# Exploring a nanobody interface on a sulfurtransferase

The target is a sulfurtransferase, or possibly one domain of it. Its binding site is a largely helical surface that mixes nonpolar and charged side chains.

Target sequence: MNSDLFDKEGFLTNIENWTPELAEDIATQESITLTAEHWALIELARDYYQTFDISPEMRPLVKQVKLKLGDKKGKSLYLLTLFPGSPAKLISKIAGLPKPPNCI

The binder is a 123-residue nanobody (VHH) with three binding loops, CDR1, CDR2 and CDR3.

Starting sequence: ELQLVESGGGLVQAGGSLTVSCAASGFDFFLFIFGWSRQAPGKERELVAMIRLFGGTKYADTVEGRFTISRDNAKNTLYLQMNSLKPEDTAMYYCVAAPLSYNVTSADKFEYWGQGTQVTVSG

A model of the two together, with the target as the first chain:
């Protein structure tokens, strides 16, 4: 993985450099194997960013998952199961988006 | 059971238009890439169009500008609008699907195939 592409926290510094292959590399470094369910959340986060010009925080993210992917998936536990720890942070990192606001 | 059922094929004159549709059942529609593949007699299968969850589309060079793929997530239905049809568009048209995690670049990367609907362009 090209370290010149990332900041000190592992976020892509130029979102235009993102590729699906890069997402797989970032996920591997986070010990996450990307399934179709992971990819749906990654694509949702990128769609959200294209619409609102901001990376989704946890609460807006859960709301968007509910609206776009359905009630069963629109739950914090669903996101935590797929992206343990900090789902909003991990999803944005893997999706090549900036770190969400108010995120440690 | 996962099923893809195409409809809307038929005979059409060159220069005309036709829409084919695909009903997808048993799929979690949000976890799949969908597309259309075609096979003309004596030819290899060709990926014509594909669509991702939020409308990211890709087309074969041979149909770009003339064909439009779309999906209706509420109805679990996929469409291919075909305009400016040519005799070389004559083929069996198949609805295809692959998990969203797949890197699909050609027809052979799609796991699920419908039985097809015939499109015949005369003149």
């Amino acid at each position: 993985m090209n370290s010149d592409l990332f900041d000190k926290e592992g976020f892509l510094t130029n979102i235009e450099n993102w590729t699906p292959e890069l997402a797989e590399d970032i996920a591997t470094q986070e010990s996450i194997t990307l399934t179709a369910e992971h990819w749906a959340l990654i694509e949702l986060a990128r769609d959200y960013y294209q619409t609102f010009d901001i990376s989704p925080e946890m609460r807006p993210l859960v709301k968007q998952v509910k609206l776009k992917l359905g009630d069963k998936k629109g739950k914090s536990l669903y996101l935590l199961t797929l992206f343990p720890g900090s789902p909003a942070k991990l999803i944005s990192k893997i999706a090549g988006l900036p770190k969400p606001p108010n995120c440690i | 059971e996962l099923q893809l059922v195409e409809s809307g094929g038929g005979l059409v004159q060159a220069g005309g238009s036709l829409t084919v549709s695909c009903a997808a059942s048993g799929f979690d529609f949000f976890l799949f890439i969908f597309g259309w593949s075609r096979q003309a007699p004596g030819k290899e299968r060709e990926l014509v169009a594909m669509i991702r969850l939020f409308g990211g589309t890709k087309y074969a060079d041979t149909v770009e500008g003339r064909f439009t793929i779309s999906r209706d997530n509420a109805k679990n239905t996929l469409y291919l609008q075909m305009n400016s049809l040519k005799p070389e568009d004559t083929a069996m048209y198949y609805c295809v699907a692959a998990p969203l995690s797949y890197n699909v670049t050609s027809a052979d990367k799609f796991e699920y195939w419908g039985q097809g609907t015939q499109v015949t362009v005369s003149g």

Residues are numbered sequentially along each chain, not by an antibody scheme. Every structure and effect on binding here is computed from a predicted interface, not measured. Each design adds one mutation to the best design so far and is compared with it.

## L31N

What happens when L31, in the binder's CDR1, becomes asparagine?

Prediction: The modelled interface deteriorates sharply. L31 rests against target A36 and E37, whereas the mutant cannot be placed reliably on the target. Asparagine is similar in size but polar, which suggests that this spot needs a nonpolar surface.

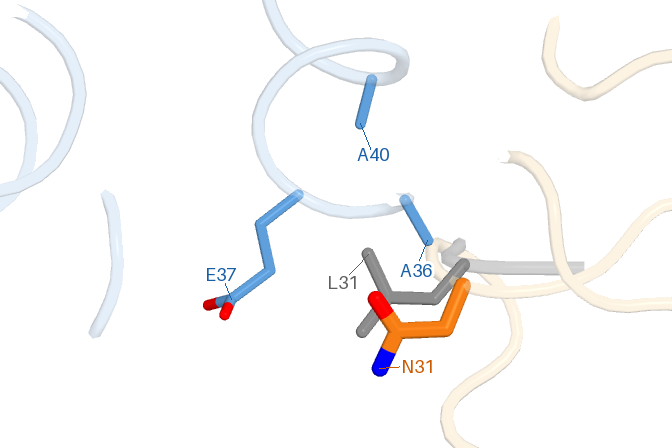
L31N overlaid on the earlier pose near target A36, E37 and A40, with the old side chain gray, the new one orange and target residues blue. Here and below, any dashes link polar atoms that lie close in one sampled model; some don't hold up in repeat predictions, and the text doesn't count them.

## L100I

How does isoleucine compare with L100 in the binder's CDR3?

Prediction: L100I is computed to be strongly unfavorable. Leucine meets target A36, W39, A40 and E43; isoleucine keeps these contacts except for A40. The two are isomers, so shape probably matters: branching nearer the backbone may fit this patch less well.

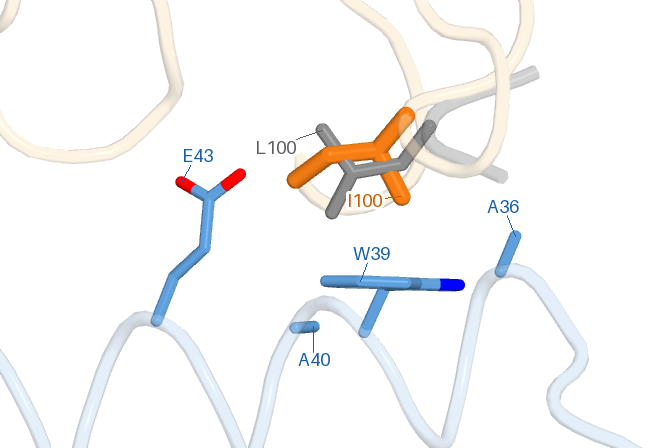
L100I beside target A36, W39, A40 and E43.

## D28W

What does tryptophan do in place of D28 in the binder's CDR1?

Prediction: The result is a much poorer modelled interface. D28 forms a salt bridge with target K73, and with tryptophan no dependable binding arrangement emerges. Lost charge pairing is a plausible cause, though added bulk may contribute.

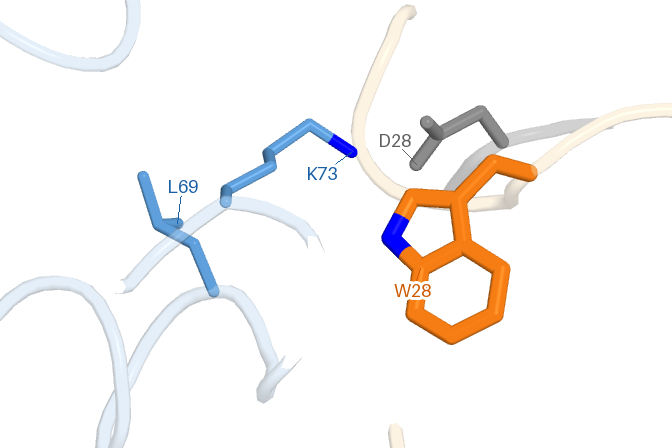
D28W overlaid on the earlier pose, with target L69 and K73.

## F54Y

What follows from adding a hydroxyl to F54 in the binder's CDR2?

Prediction: Tyrosine is computed to be highly unfavorable. Phenylalanine nestles among target E43, L44, D47 and K68, but the mutant's placement is uncertain. The hydroxyl may lack room, or be buried without a suitable hydrogen-bond partner.

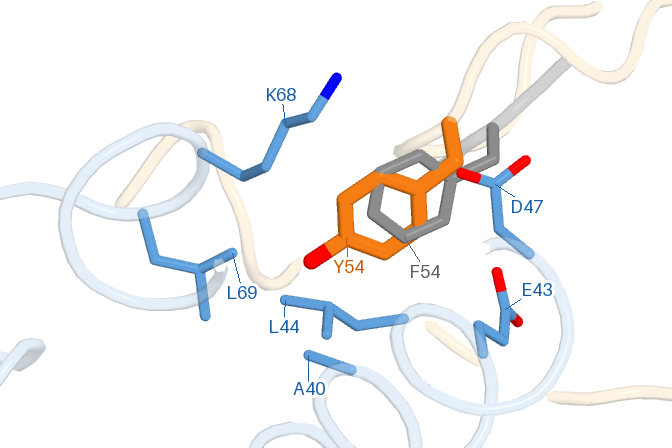
F54Y among target A40, E43, L44, D47, K68 and L69.

## T105Y

How does the binder fare with tyrosine replacing T105 in CDR3?

Prediction: The modelled interface deteriorates. Threonine has no consistent target contact, and tyrosine only grazes target P20. Binder Y102 gains contact with target P20 and W39, while binder S101 leaves target T35. The loop seems to settle differently, and new contacts need not mean a better fit.

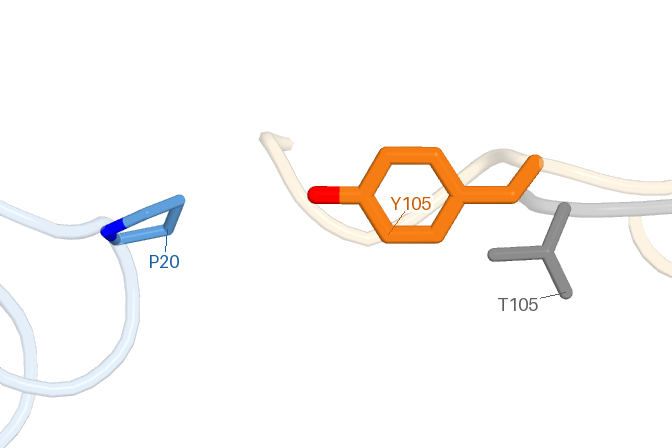
T105Y near target P20.

## R52K

What if R52 in the binder's CDR2 becomes lysine, another positive residue?

Prediction: R52K is computed to be unfavorable. Arginine both lies against target E43 and forms a salt bridge with it; lysine keeps only the bridge. Binder Y102 picks up target P20, E21 and E24, and binder S101 loses target T35. Arginine's broad, flat end apparently offers more than charge.

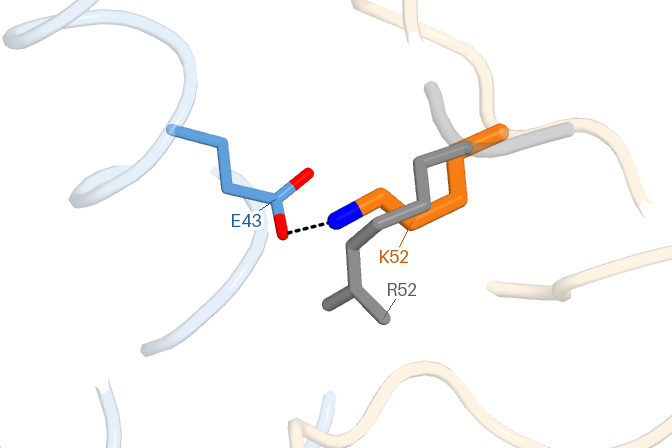
R52K beside target E43.

## L53V

What is the effect of shortening L53, in the binder's CDR2, to valine?

Prediction: Valine makes the modelled interface deteriorate. Leucine reaches target A40 and L69, while valine merely brushes target E43. Binder Y102 again meets target P20 and W39 as binder S101 lets go of target T35. Valine is probably too short to cover leucine's nonpolar patch.

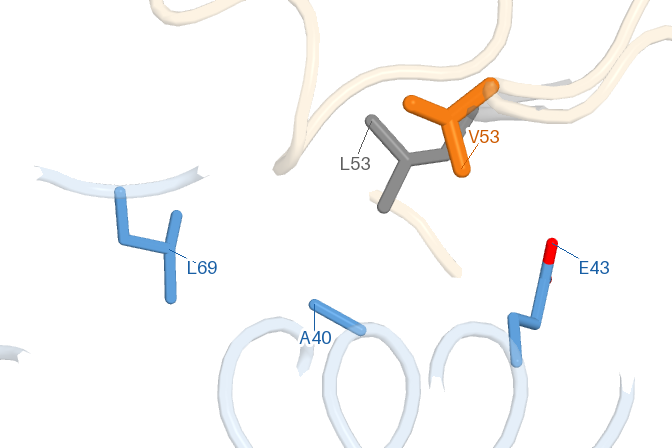
L53V with target A40, E43 and L69.

## D28Y

How does tyrosine behave in place of binder D28?

Prediction: The computed effect is strongly unfavorable. A neutral ring cannot reproduce the salt bridge to target K73, and the binder finds no well-defined position. Tyrosine and tryptophan both remove charge and add bulk, so these two explanations remain entangled.

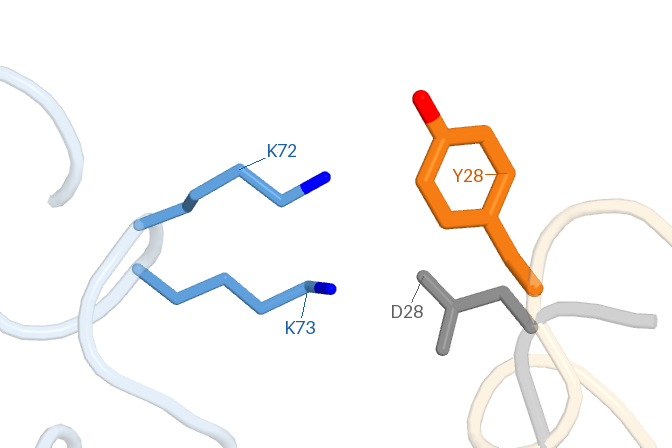
D28Y overlaid on the earlier pose, with target K72 and K73.

## F54V

What happens if binder F54 gives way to the smaller valine?

Prediction: The modelled interface deteriorates. Valine still touches target E43 but loses target L44, D47 and K68, suggesting that the ring's reach matters. CDR3 contacts also change, with binder Y102 gaining target P20 and W39 and binder S101 losing target T35.

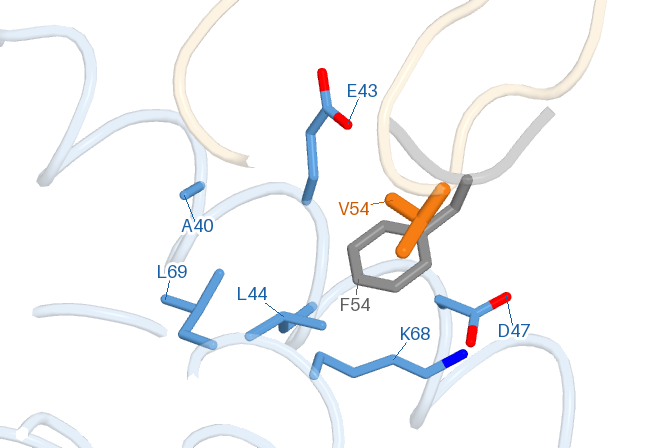
F54V among target A40, E43, L44, D47, K68 and L69.

## L100R

What does arginine do in place of binder L100?

Prediction: L100R is computed to be very unfavorable. Leucine's fit against target A36, W39, A40 and E43 gives way to an unresolved binding mode. Although target E43 offers an opposite charge, the otherwise nonpolar patch probably accommodates a long, charged side chain poorly.

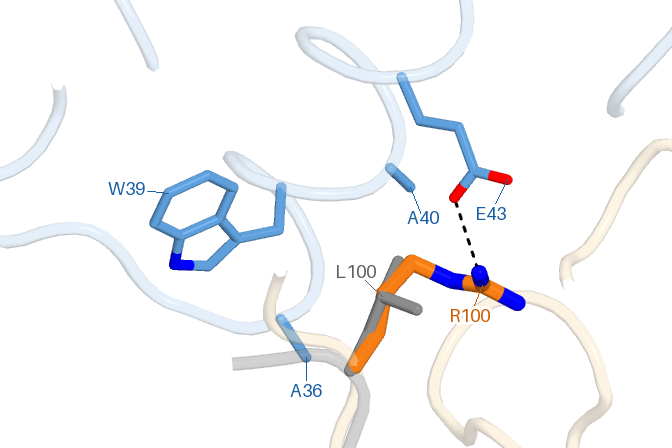
L100R beside target A36, W39, A40 and E43.

## L31F

How does the larger phenylalanine compare with binder L31?

Prediction: This mutation is computed to be unfavorable. The ring keeps target A36 and E37 and adds A40, and binder L53, S101 and N103 gain contacts too. However, binder D28 loses its salt bridge to target K73, and binder L100 and S101 lose target A36 and T35, respectively. The extra bulk may nudge the binder out of register.

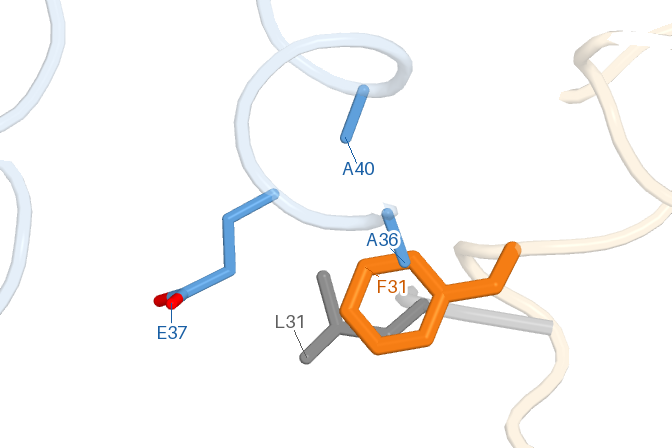
L31F with target A36, E37 and A40.

## G55R

What follows when G55, in the binder's CDR2, becomes arginine?

Prediction: The modelled interface improves, and G55R is carried forward in the best design so far. Glycine makes no lasting target contact. Arginine forms a salt bridge with target D47, hydrogen-bonds to target Q50 and T51, and lies along Q50. A backbone hydrogen bond also appears between binder L53 and target E43. The long, positive side chain likely extends the interface onto a polar, acidic stretch of helix.

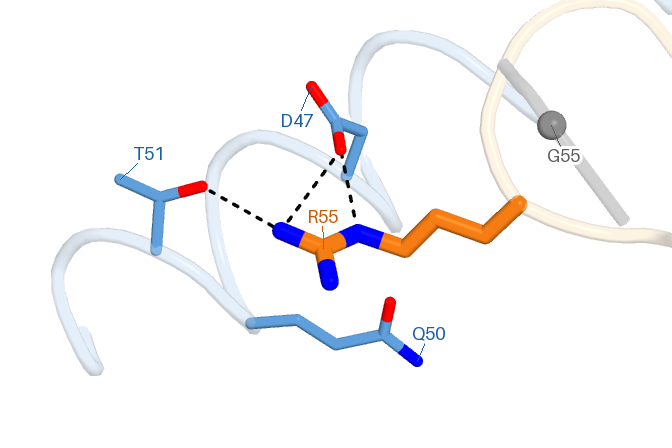
G55R with target D47, Q50 and T51.

## S101D

What if S101 in the binder's CDR3 becomes aspartate?

Prediction: S101D is computed to be unfavorable. Serine sits against target T35, whereas aspartate ends up near the similarly negative target E24, which probably repels it. Binder R55 also loses its hydrogen bond and packing with target Q50. Gains by binder L53 at target L69, and binder Y102 at target P20 and W39, apparently do not compensate.

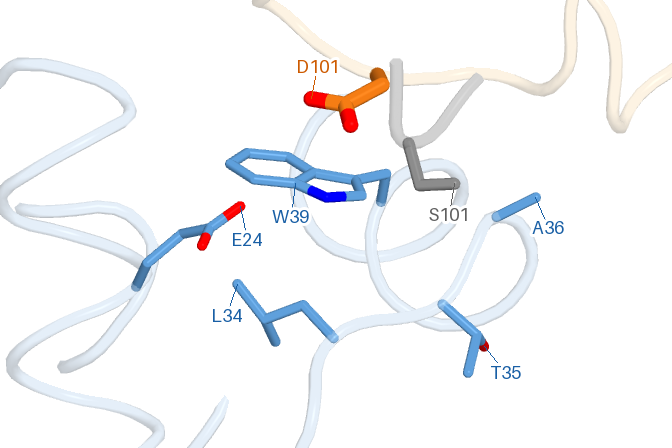
S101D with target E24, L34, T35, A36 and W39.

## F54Y revisited

How does tyrosine at binder position 54 fare with R55 next door?

Prediction: The modelled interface again deteriorates severely. Phenylalanine contacts target E43, L44, D47 and K68, while the tyrosine design has no trustworthy placement. The neighboring arginine does not seem to make the hydroxyl acceptable.

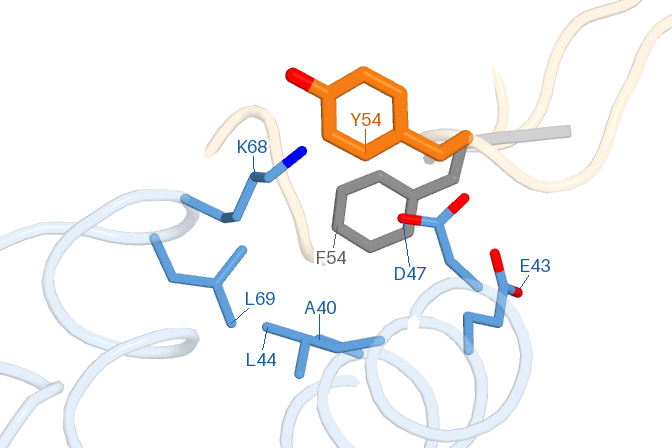
F54Y overlaid on the earlier pose, with target A40, E43, L44, D47, K68 and L69.

## R52K revisited

What does lysine at position 52 do in the binder carrying R55?

Prediction: Here R52K is computed to be strongly unfavorable. R52 provides packing and a salt bridge at target E43, and this time the lysine design cannot be positioned with confidence. The contacts do not explain why the penalty is larger than before.

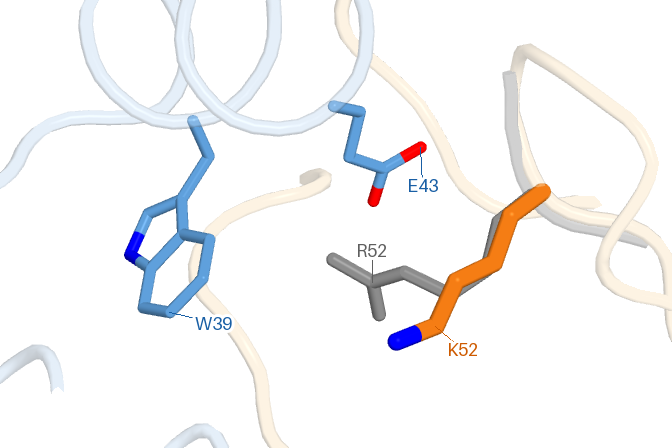
R52K near target W39 and E43.

## F30V

What happens when F30, in the binder's CDR1, shrinks to valine?

Prediction: The modelled interface improves greatly, and F30V joins G55R in the best design so far. Valine touches target L69, as phenylalanine does, and binder L31 now also reaches target K73. A smaller side chain may let CDR1 settle more snugly, though this modest change in contacts does not fully explain so large a gain.

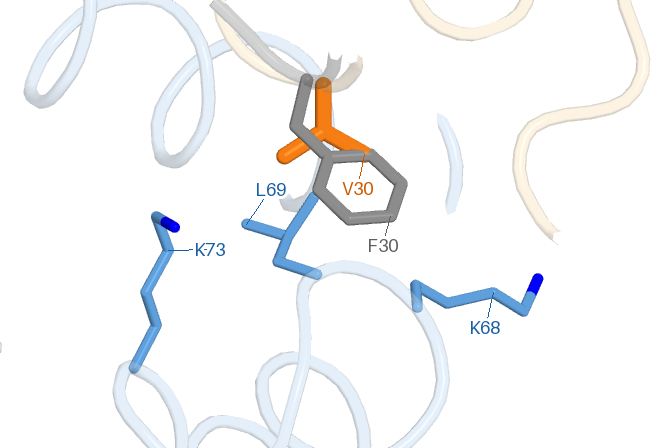
F30V beside target K68, L69 and K73.

## F54H

How does histidine, another aromatic residue, compare with binder F54?

Prediction: F54H is computed to be highly unfavorable and is not kept. Phenylalanine's seat among target E43, L44, D47 and K68 gives way to an uncertain arrangement. The smaller, more polar ring probably makes a poorer partner for target L44 and the hydrocarbon parts of its neighbors.

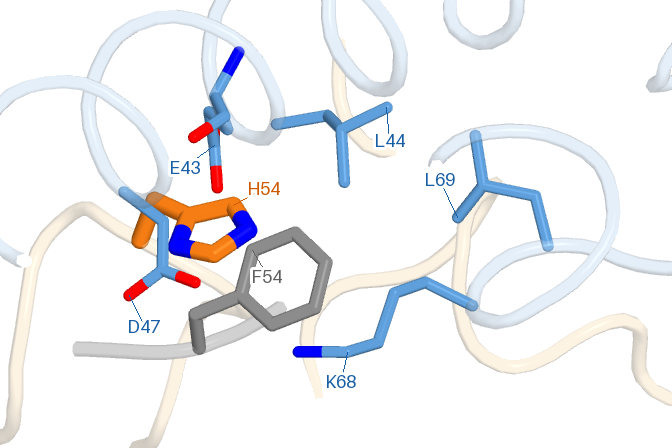
F54H overlaid on the earlier pose, with target E43, L44, D47, K68 and L69.

## What this target wants from a binder

The best design overall carries F30V and G55R. Its interface is predicted with confidence and is computed to be far more favorable than the starting one.

Final sequence: ELQLVESGGGLVQAGGSLTVSCAASGFDFVLFIFGWSRQAPGKERELVAMIRLFRGTKYADTVEGRFTISRDNAKNTLYLQMNSLKPEDTAMYYCVAAPLSYNVTSADKFEYWGQGTQVTVSG

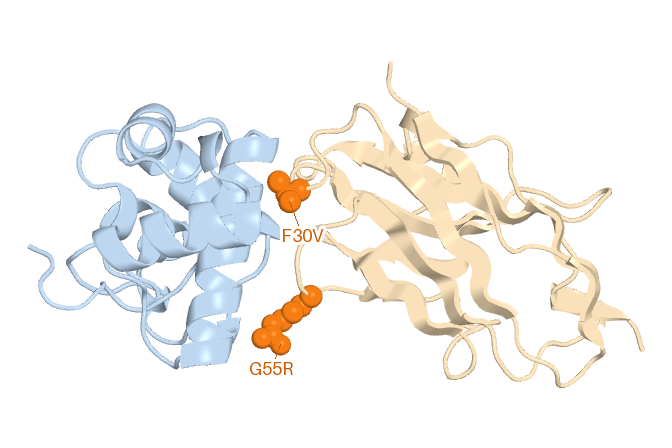
The final complex, with the target pale blue, the binder pale orange and the side chains changed by F30V and G55R as orange spheres.

In the binder's CDR2, the predictions favor nonpolar residues flanked by arginines. R52 pairs with target E43, while R55 pairs with target D47 and hydrogen-bonds to target Q50. Between them, L53 covers target A40 and F54 fits among target E43, L44, D47 and K68. Lysine at 52, valine at 53, and tyrosine, valine or histidine at 54 are all computed to be unfavorable.

In CDR1, they favor aspartate at 28 opposite target K73, a compact valine at 30 against target L69, and leucine at 31 against target A36, E37 and K73. In CDR3, they favor leucine at 100 over target A36, W39 and A40, and a small, neutral serine at 101 beside target T35.

The predictions argue against large rings at binder positions 28, 30, 31 and 105, polar replacements for the leucines at 31 and 100, and negative charge at 101. Even conservative mutations such as L100I and F54Y carry a large computed cost, so this site appears to select for precise shape as well as chemistry.